Side-chain changes in a nanobody designed against Amicyanin-alpha

The target, Amicyanin-alpha: MRSVWRRAALIVLAQALAVPAPAGEVVQVKINDLAFVPAEITVKVGDKIEWVNEDFIDHTATAKSGEWDVMVPAGKSGQVPLDHAATITYFCRVHPGMTGTIQVSADR

The starting nanobody binder, numbered sequentially rather than by an antibody scheme: QLQLVESGGGLVQAGGSLRLSCTASGSTRLAGWFRQGPGKEREFVAVIKWSDGVTYYVDSVKGRFTISRDNAKNTLYLQMNSLKSEDTAVYYCAARSPRDSKETYWGKGTRVTVSS

Structure prediction before any mutation:
């Protein structure tokens, strides 16, 4: 009677991660102490930015290009969709020293 | 709990000056002044970032009003010069609670009346 139990079978299961492309994510940026936090972010086309204003004063998130101007009242939130690949600089119209940068990458 | 007490309001002639004070019961991070004129909504006047002294003002008061702080006294000031009748309002101090709390505290207000 032969017993042979010595095979190290390396089972590499090629799991095709057929993850459907996610619907755009909501990426939060906090407004705190007269600043966008984080000040620089990278996101993908189809994502949305949500600014959450944790200050007691009203702010805006205003694209330098003029393509959007989002009002974010004290204690509230505001959103914008990101429709195309770009590097977007933005600021608060009331507090021009408040600046941020969004790198919008194409999803290949 | 942060408590804020304003003082220094009163009646003043147009072109005159007043200095408002707001004493906080503890440390602050962002502090400022708002005002509410007769029949109007409360509006932003000035803000100071406590850590570095960066300030912002509403356009209608730039060059006339100066916000400042005295860190040793936990006191916020608003120096109001060249006062105009449109500056008549109840002035409110506001401050952001300590960093781990997102709550904003308000004073009860001090009345400023600018007569012509």
């Amino acid at each position: 009677m032969r017993s042979v139990w010595r095979r190290a079978a390396l089972i590499v299961l090629a799991q095709a991660l057929a993850v459907p492309a996610p619907a755009g994510e909501v990426v939060q940026v906090k407004i705190n102490d007269l600043a966008f936090v984080p000040a620089e972010i990278t996101v993908k086309v189809g994502d949305k930015i949500e600014w959450v204003n944790e200050d007691f004063i009203d702010h805006t998130a205003t694209a330098k290009s003029g393509e959007w101007d989002v009002m974010v009242p004290a204690g509230k939130s505001g959103q914008v969709p990101l429709d195309h690949a770009a590097t977007i600089t933005y600021f608060c119209r009331v507090h021009p020293g408040m600046t941020g940068t969004i790198q919008v990458s194409a999803d290949r | 709990q942060l408590q804020l007490v304003e003082s220094g309001g009163g009646l003043v002639q147009a072109g005159g000056s007043l200095r408002l004070s707001c004493t906080a019961s503890g440390s602050t991070r962002l502090a400022g002044w708002f005002r509410q004129g007769p029949g109007k909504e409360r509006e932003f006047v000035a803000v100071i970032k406590w850590s570095d002294g960066v300030t912002y003002y509403v356009d209608s008061v730039k060059g006339r009003f100066t916000i400042s702080r005295d860190n040793a006294k936990n006191t916020l000031y608003l120096q109001m010069n060249s006062l105009k009748s449109e500056d008549t309002a109840v002035y409110y101090c506001a401050a952001r609670s300590p960093r781990d709390s997102k709550e904003t505290y308000w004073g009860k207000g001090t009345r400023v009346t600018v007569s012509s």

All structures and binding outcomes here are computed predictions, not laboratory measurements.

1. Would phenylalanine in place of the binder's Lys49 tighten or loosen its modelled grip on the target? Prediction: Loosen it greatly. Lys49 only grazes target Asp33, yet with phenylalanine the binder has no reliable placement, so there are no new contacts to explain the loss. A rigid, nonpolar ring may be a poor neighbour for the acidic aspartate. Lys49 stays.

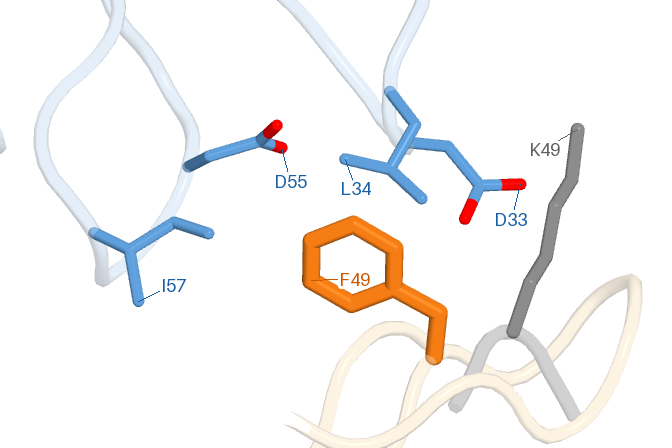
Phenylalanine (orange) in place of binder Lys49 (gray), with target Asp33, Leu34, Asp55 and Ile57 (blue). Here and below, any dashes link polar atoms that lie close in one sampled model; some don't hold up in repeat predictions, and the text doesn't count them.

2. Should the mutant with arginine in place of binder Lys49 be expected to gain binding? Prediction: Yes, it gains binding. Where lysine only brushes target Asp33, arginine rests against it and hydrogen-bonds to the backbone of both Asp33 and Leu34. Its longer reach and multiple hydrogen-bond donors probably make this possible. This mutant becomes the best design so far.

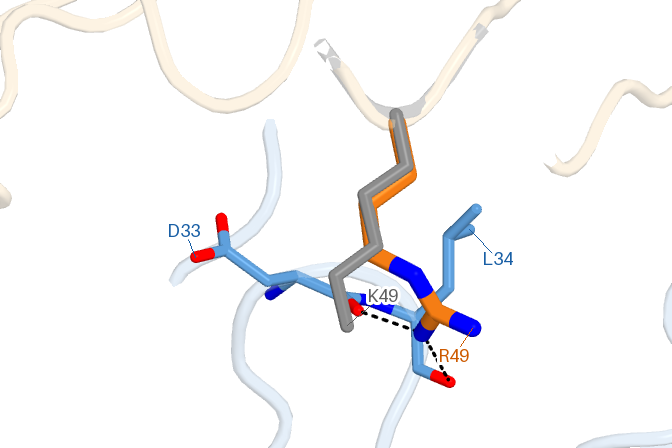
Arginine in place of binder Lys49, with target Asp33 and Leu34.

3. What consequence does asparagine in place of binder Leu30 have for computed binding? Prediction: Binding becomes weaker. Leucine lies against target Asp33, Leu34, Asp55 and Phe56. Asparagine hydrogen-bonds to Asp33 and still meets Phe56, but lets go of Leu34 and Asp55. Elsewhere, binder Arg49 gains contact with target Leu34, while binder Arg29 loses its hydrogen bond to target Asn32 and its packing against Asp33, and binder Phe34 parts from target Ile57. The new polar bond apparently cannot replace leucine's nonpolar fit, and Leu30 stays.

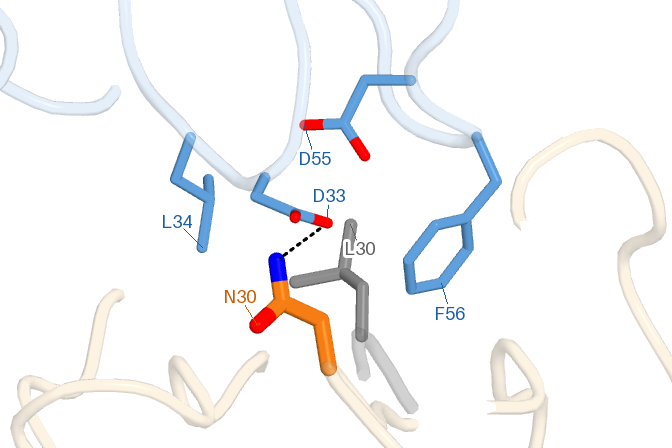
Asparagine in place of binder Leu30, with target Asp33, Leu34, Asp55 and Phe56.

4. How does glutamine in place of binder Arg49 affect predicted affinity? Prediction: Affinity decreases sharply. Glutamine keeps the hydrogen bond to the backbone of target Asp33, but no longer nestles against that residue or bonds to the Leu34 backbone. Being shorter and uncharged, it probably lacks both arginine's reach and its attraction to this acidic area. Arg49 is kept.

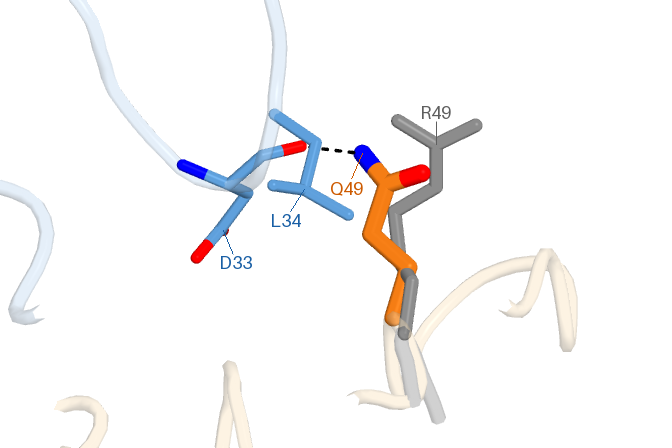
Glutamine in place of binder Arg49, with target Asp33 and Leu34.

5. I'm deciding whether to order the mutant with lysine in place of binder Leu30. Is it expected to bind better or worse than the best design so far? Prediction: Far worse. Leucine's contacts include the hydrophobic target residues Leu34 and Phe56, whereas lysine yields no dependable bound structure. Despite the aspartates nearby, partly burying a charge here is probably costly. Leu30 remains.

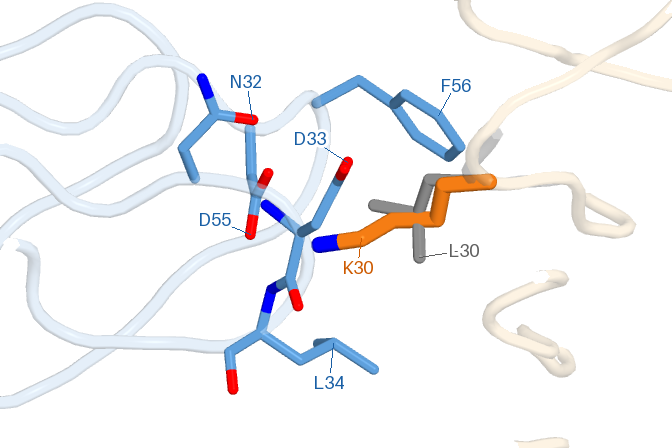
Lysine in place of binder Leu30, overlaid on the earlier design's pose, with target Asn32, Asp33, Leu34, Asp55 and Phe56.

6. Would histidine in place of Arg29, together with arginine in place of Leu30, tighten or loosen the binder's modelled grip? Prediction: Loosen it greatly. Beforehand, binder Arg29 hydrogen-bonds to target Asn32 and forms a salt bridge with Asp33, while binder Leu30 sits against target Asp33, Leu34, Asp55 and Phe56. The mutant cannot be positioned with confidence. Losing leucine is a plausible cause, but the two changes are not separated here. Neither is kept.

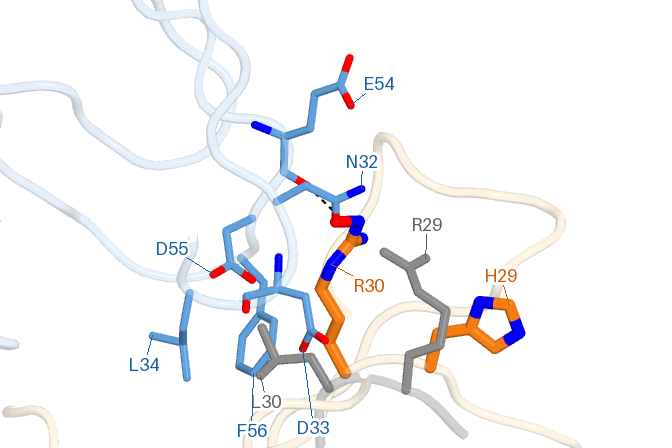
Histidine and arginine in place of binder Arg29 and Leu30, with target Asn32, Asp33, Leu34, Glu54, Asp55 and Phe56.

7. Should the binder be expected to gain binding from phenylalanine in place of Arg29 plus lysine in place of Leu30? Prediction: No, it loses binding heavily. Phe29 gives up arginine's bonds and finds no lasting partner. Lys30 hydrogen-bonds to target Asn32, forms a salt bridge with Asp55 and touches Phe56, but leaves Asp33 and Leu34. The backbones of binder Trp50 and Ser51 now bond to target Asp33, and binder Phe44 meets target His95, while binder Arg49 loses its bond to the target's Asp33 backbone. The added contacts apparently do not make up for those lost. Both changes are dropped.

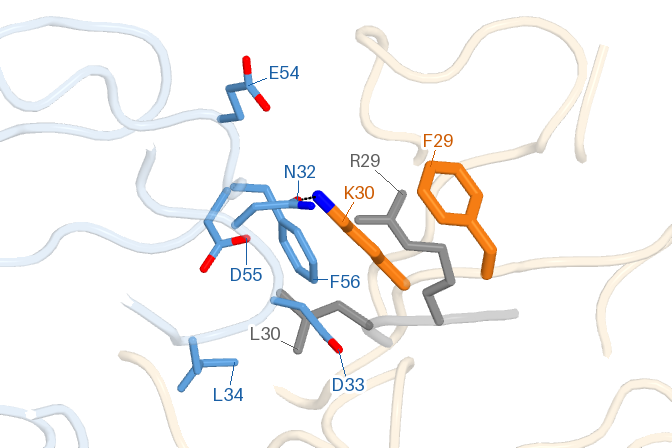
Phenylalanine and lysine in place of binder Arg29 and Leu30, with target Asn32, Asp33, Leu34, Glu54, Asp55 and Phe56.

8. What happens to computed binding when the binder has lysine in place of Leu30 and asparagine in place of Tyr56? Prediction: Binding becomes much weaker. Tyr56 leans on target Leu34 and His95, and binder Leu30 also covers Leu34; with both replaced, no trustworthy complex emerges. Lysine alone already causes a large predicted loss, so the effect of asparagine is unknown. Neither change is carried forward.

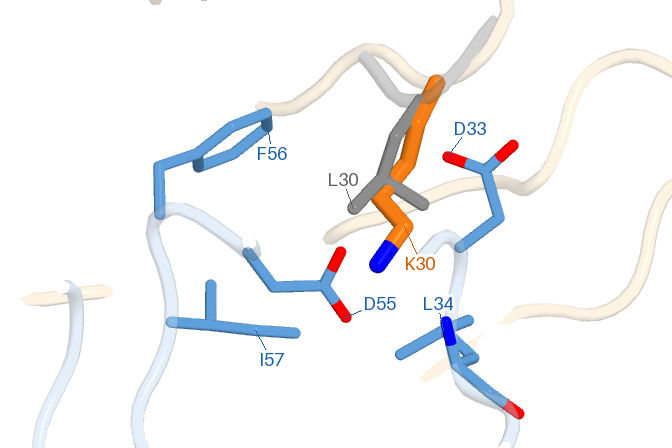
Lysine in place of binder Leu30, overlaid on the earlier design's pose, with target Asp33, Leu34, Asp55, Phe56 and Ile57.

9. What effect does lysine in place of binder Arg96 have on predicted affinity? Prediction: Affinity increases. Both residues hydrogen-bond to the backbone of target Glu54 and rest on Phe56, but lysine turns a simple contact with Asp55 into a salt bridge. Its compact charged tip may fit better. The bridge is an uncertain explanation, since arginine also makes it in the starting design. Lys96 joins Arg49 in the best design so far.

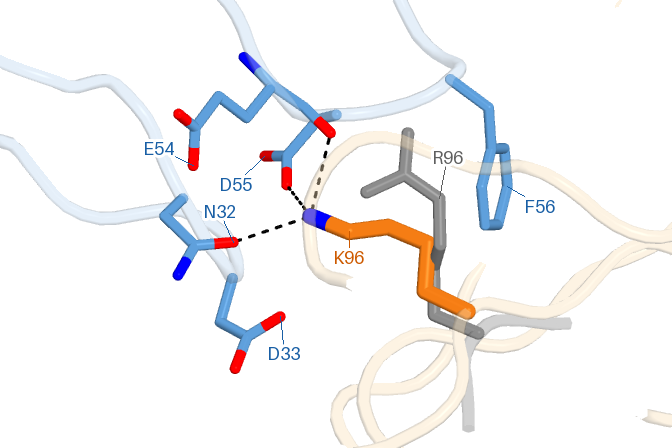
Lysine in place of binder Arg96, with target Asn32, Asp33, Glu54, Asp55 and Phe56.

10. If I order the mutant with leucine in place of binder Arg29, should I expect better or worse binding than from the best design so far? Prediction: Neither, it's about the same. Arginine lies against target Asp33 and pairs with its charge, while leucine only skims Asn32 and Asp33. That salt bridge seems to add little, perhaps because water competes for both charges. Arg29 is retained.

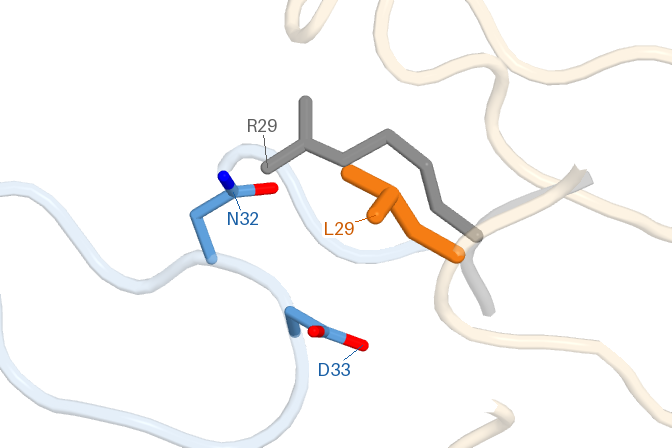
Leucine in place of binder Arg29, with target Asn32 and Asp33.

11. Would isoleucine in place of binder Lys96 tighten or loosen the modelled grip? Prediction: Loosen it. Isoleucine still touches target Phe56, but the hydrogen bond to the Glu54 backbone and the salt bridge with Asp55 disappear. Binder Ser101 also loses its hydrogen bond to target Glu54. This acidic stretch appears to prefer a positively charged hydrogen-bond donor, and Lys96 stays.

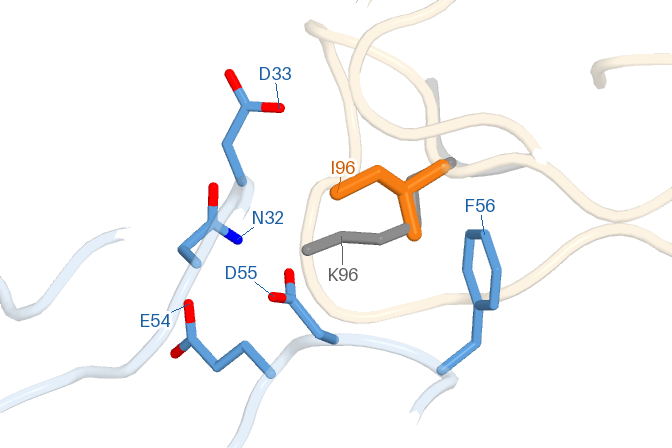
Isoleucine in place of binder Lys96, with target Asn32, Asp33, Glu54, Asp55 and Phe56.

12. Should phenylalanine in place of binder Leu30 count as a predicted gain of binding? Prediction: No, it loses binding. The ring keeps leucine's contacts with target Leu34, Asp55 and Phe56 and adds Asp33 and Ile57, so the contacts alone do not explain the drop. Size and shape may matter here as well as hydrophobicity. Leu30 is kept.

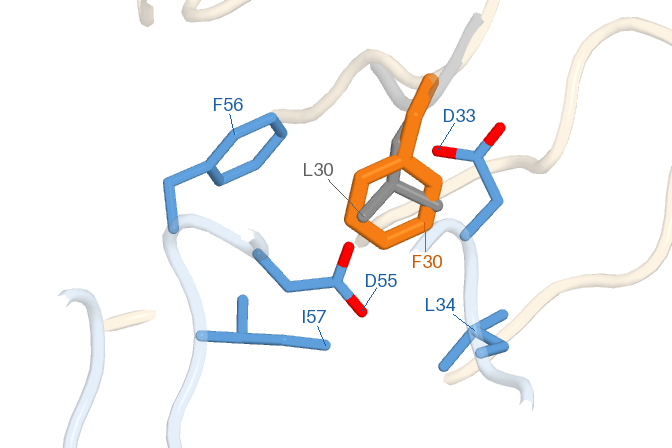
Phenylalanine in place of binder Leu30, with target Asp33, Leu34, Asp55, Phe56 and Ile57.

13. What consequence do tyrosine in place of binder Arg29 and serine in place of binder Thr55 have for computed binding? Prediction: Binding becomes stronger. Tyrosine gives up the salt bridge with target Asp33 but stays against that residue, and also lies along Asn32 and hydrogen-bonds to it. Binder position 55 has no persistent target contact before or after. Tyrosine's broad ring may suit this surface, but neither change is tested alone, so the credit belongs to the pair. Both enter the best design so far.

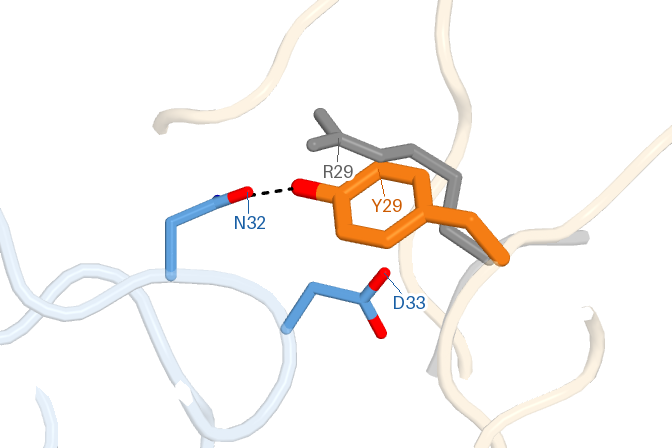
Tyrosine in place of binder Arg29, with target Asn32 and Asp33.

14. How does tryptophan in place of binder Val47 affect predicted affinity? Prediction: Affinity decreases steeply. Valine fits against target Phe56 and Ile57, whereas the tryptophan mutant finds no convincing binding arrangement. The much larger side chain probably crowds the space these target residues occupy. Val47 stays.

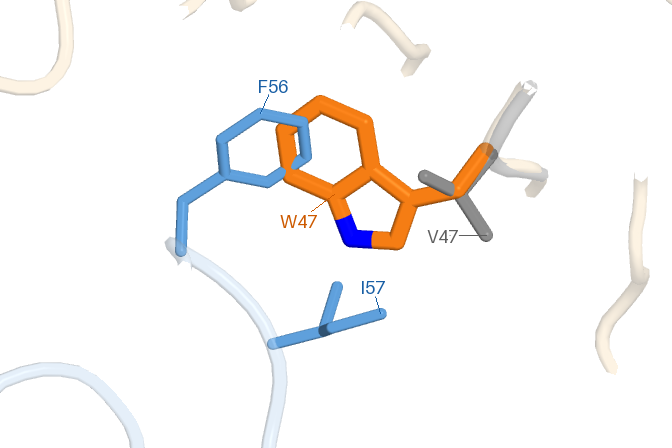
Tryptophan in place of binder Val47, overlaid on the earlier design's pose, with target Phe56 and Ile57.

15. I'm considering ordering a binder with glutamine in place of Tyr29 and isoleucine in place of Thr104. Is it expected to bind better or worse than the best design so far? Prediction: Neither, it's about the same. Glutamine keeps contact with target Asp33 but loses Asn32, and isoleucine meets target Phe56 as threonine does. The backbone of binder Leu30 gains a hydrogen bond to target Asp33, and binder Leu30 and Phe34 both reach target Ile57. Gains and losses may cancel, or both changes may be neutral. Neither is adopted.

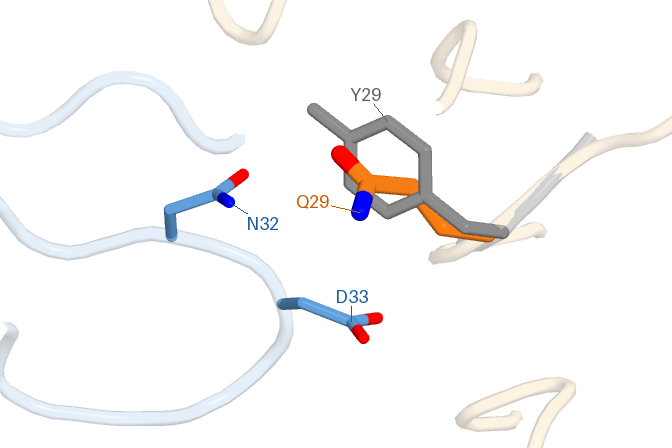
Glutamine in place of binder Tyr29, with target Asn32 and Asp33.

16. Would valine in place of binder Ala94 tighten or loosen the modelled grip? Prediction: Neither, likely. Both side chains touch target Phe56, and with valine, binder Phe34 gains contact with target Ile57. There seems to be room for a little more bulk, but no clear reward for it. Ala94 remains.

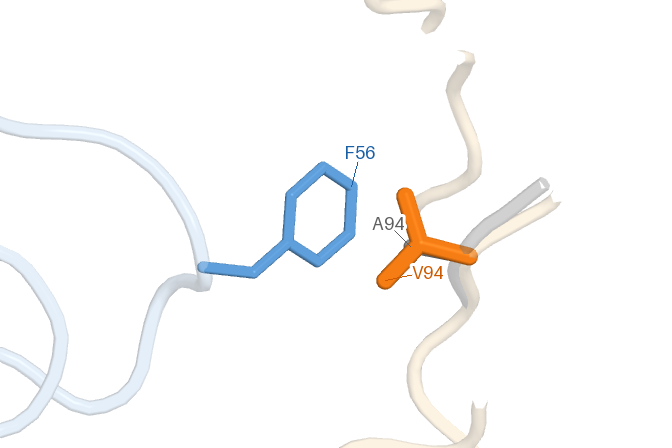
Valine in place of binder Ala94, with target Phe56.

The best design overall is mutant 13: QLQLVESGGGLVQAGGSLRLSCTASGSTYLAGWFRQGPGKEREFVAVIRWSDGVSYYVDSVKGRFTISRDNAKNTLYLQMNSLKSEDTAVYYCAAKSPRDSKETYWGKGTRVTVSS

It carries tyrosine in place of Arg29, arginine in place of Lys49, serine in place of Thr55 and lysine in place of Arg96. It is predicted to bind far better than the starting design, through a confidently modelled interface.

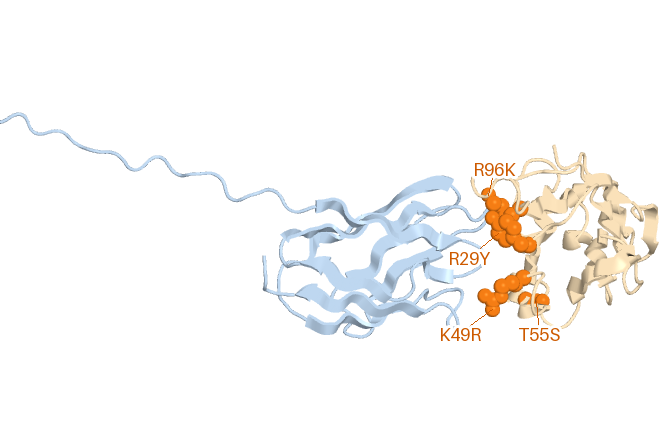
The whole final complex, with the target pale blue, the binder pale orange and the side chains that differ from the start as orange spheres.

What does this target want from a binder? The predictions favor a close nonpolar fit around target Leu34, Phe56 and Ile57, on a site made mostly of loops. Binder Leu30, Phe34, Val47, Ala94, Lys96 and Thr104 surround target Phe56, binder Phe44 and Val47 meet target Ile57, and binder Tyr56 covers target Leu34 and His95. Moderately sized aliphatic side chains are favored at binder positions 30 and 47, while position 94 accepts alanine or valine.

Beside the target's acidic residues, the predictions favor positively charged side chains that hydrogen-bond to its backbone: arginine at binder position 49 for target Asp33 and Leu34, and lysine at position 96 for target Glu54, which binder Ser101 also engages. Binder position 29 is more forgiving, with tyrosine favored over arginine when accompanied by Ser55.

The predictions argue against polar, positively charged or aromatic replacements for binder Leu30, tryptophan at 47, phenylalanine or glutamine at 49, and isoleucine at 96. Extra contacts alone do not ensure stronger predicted binding.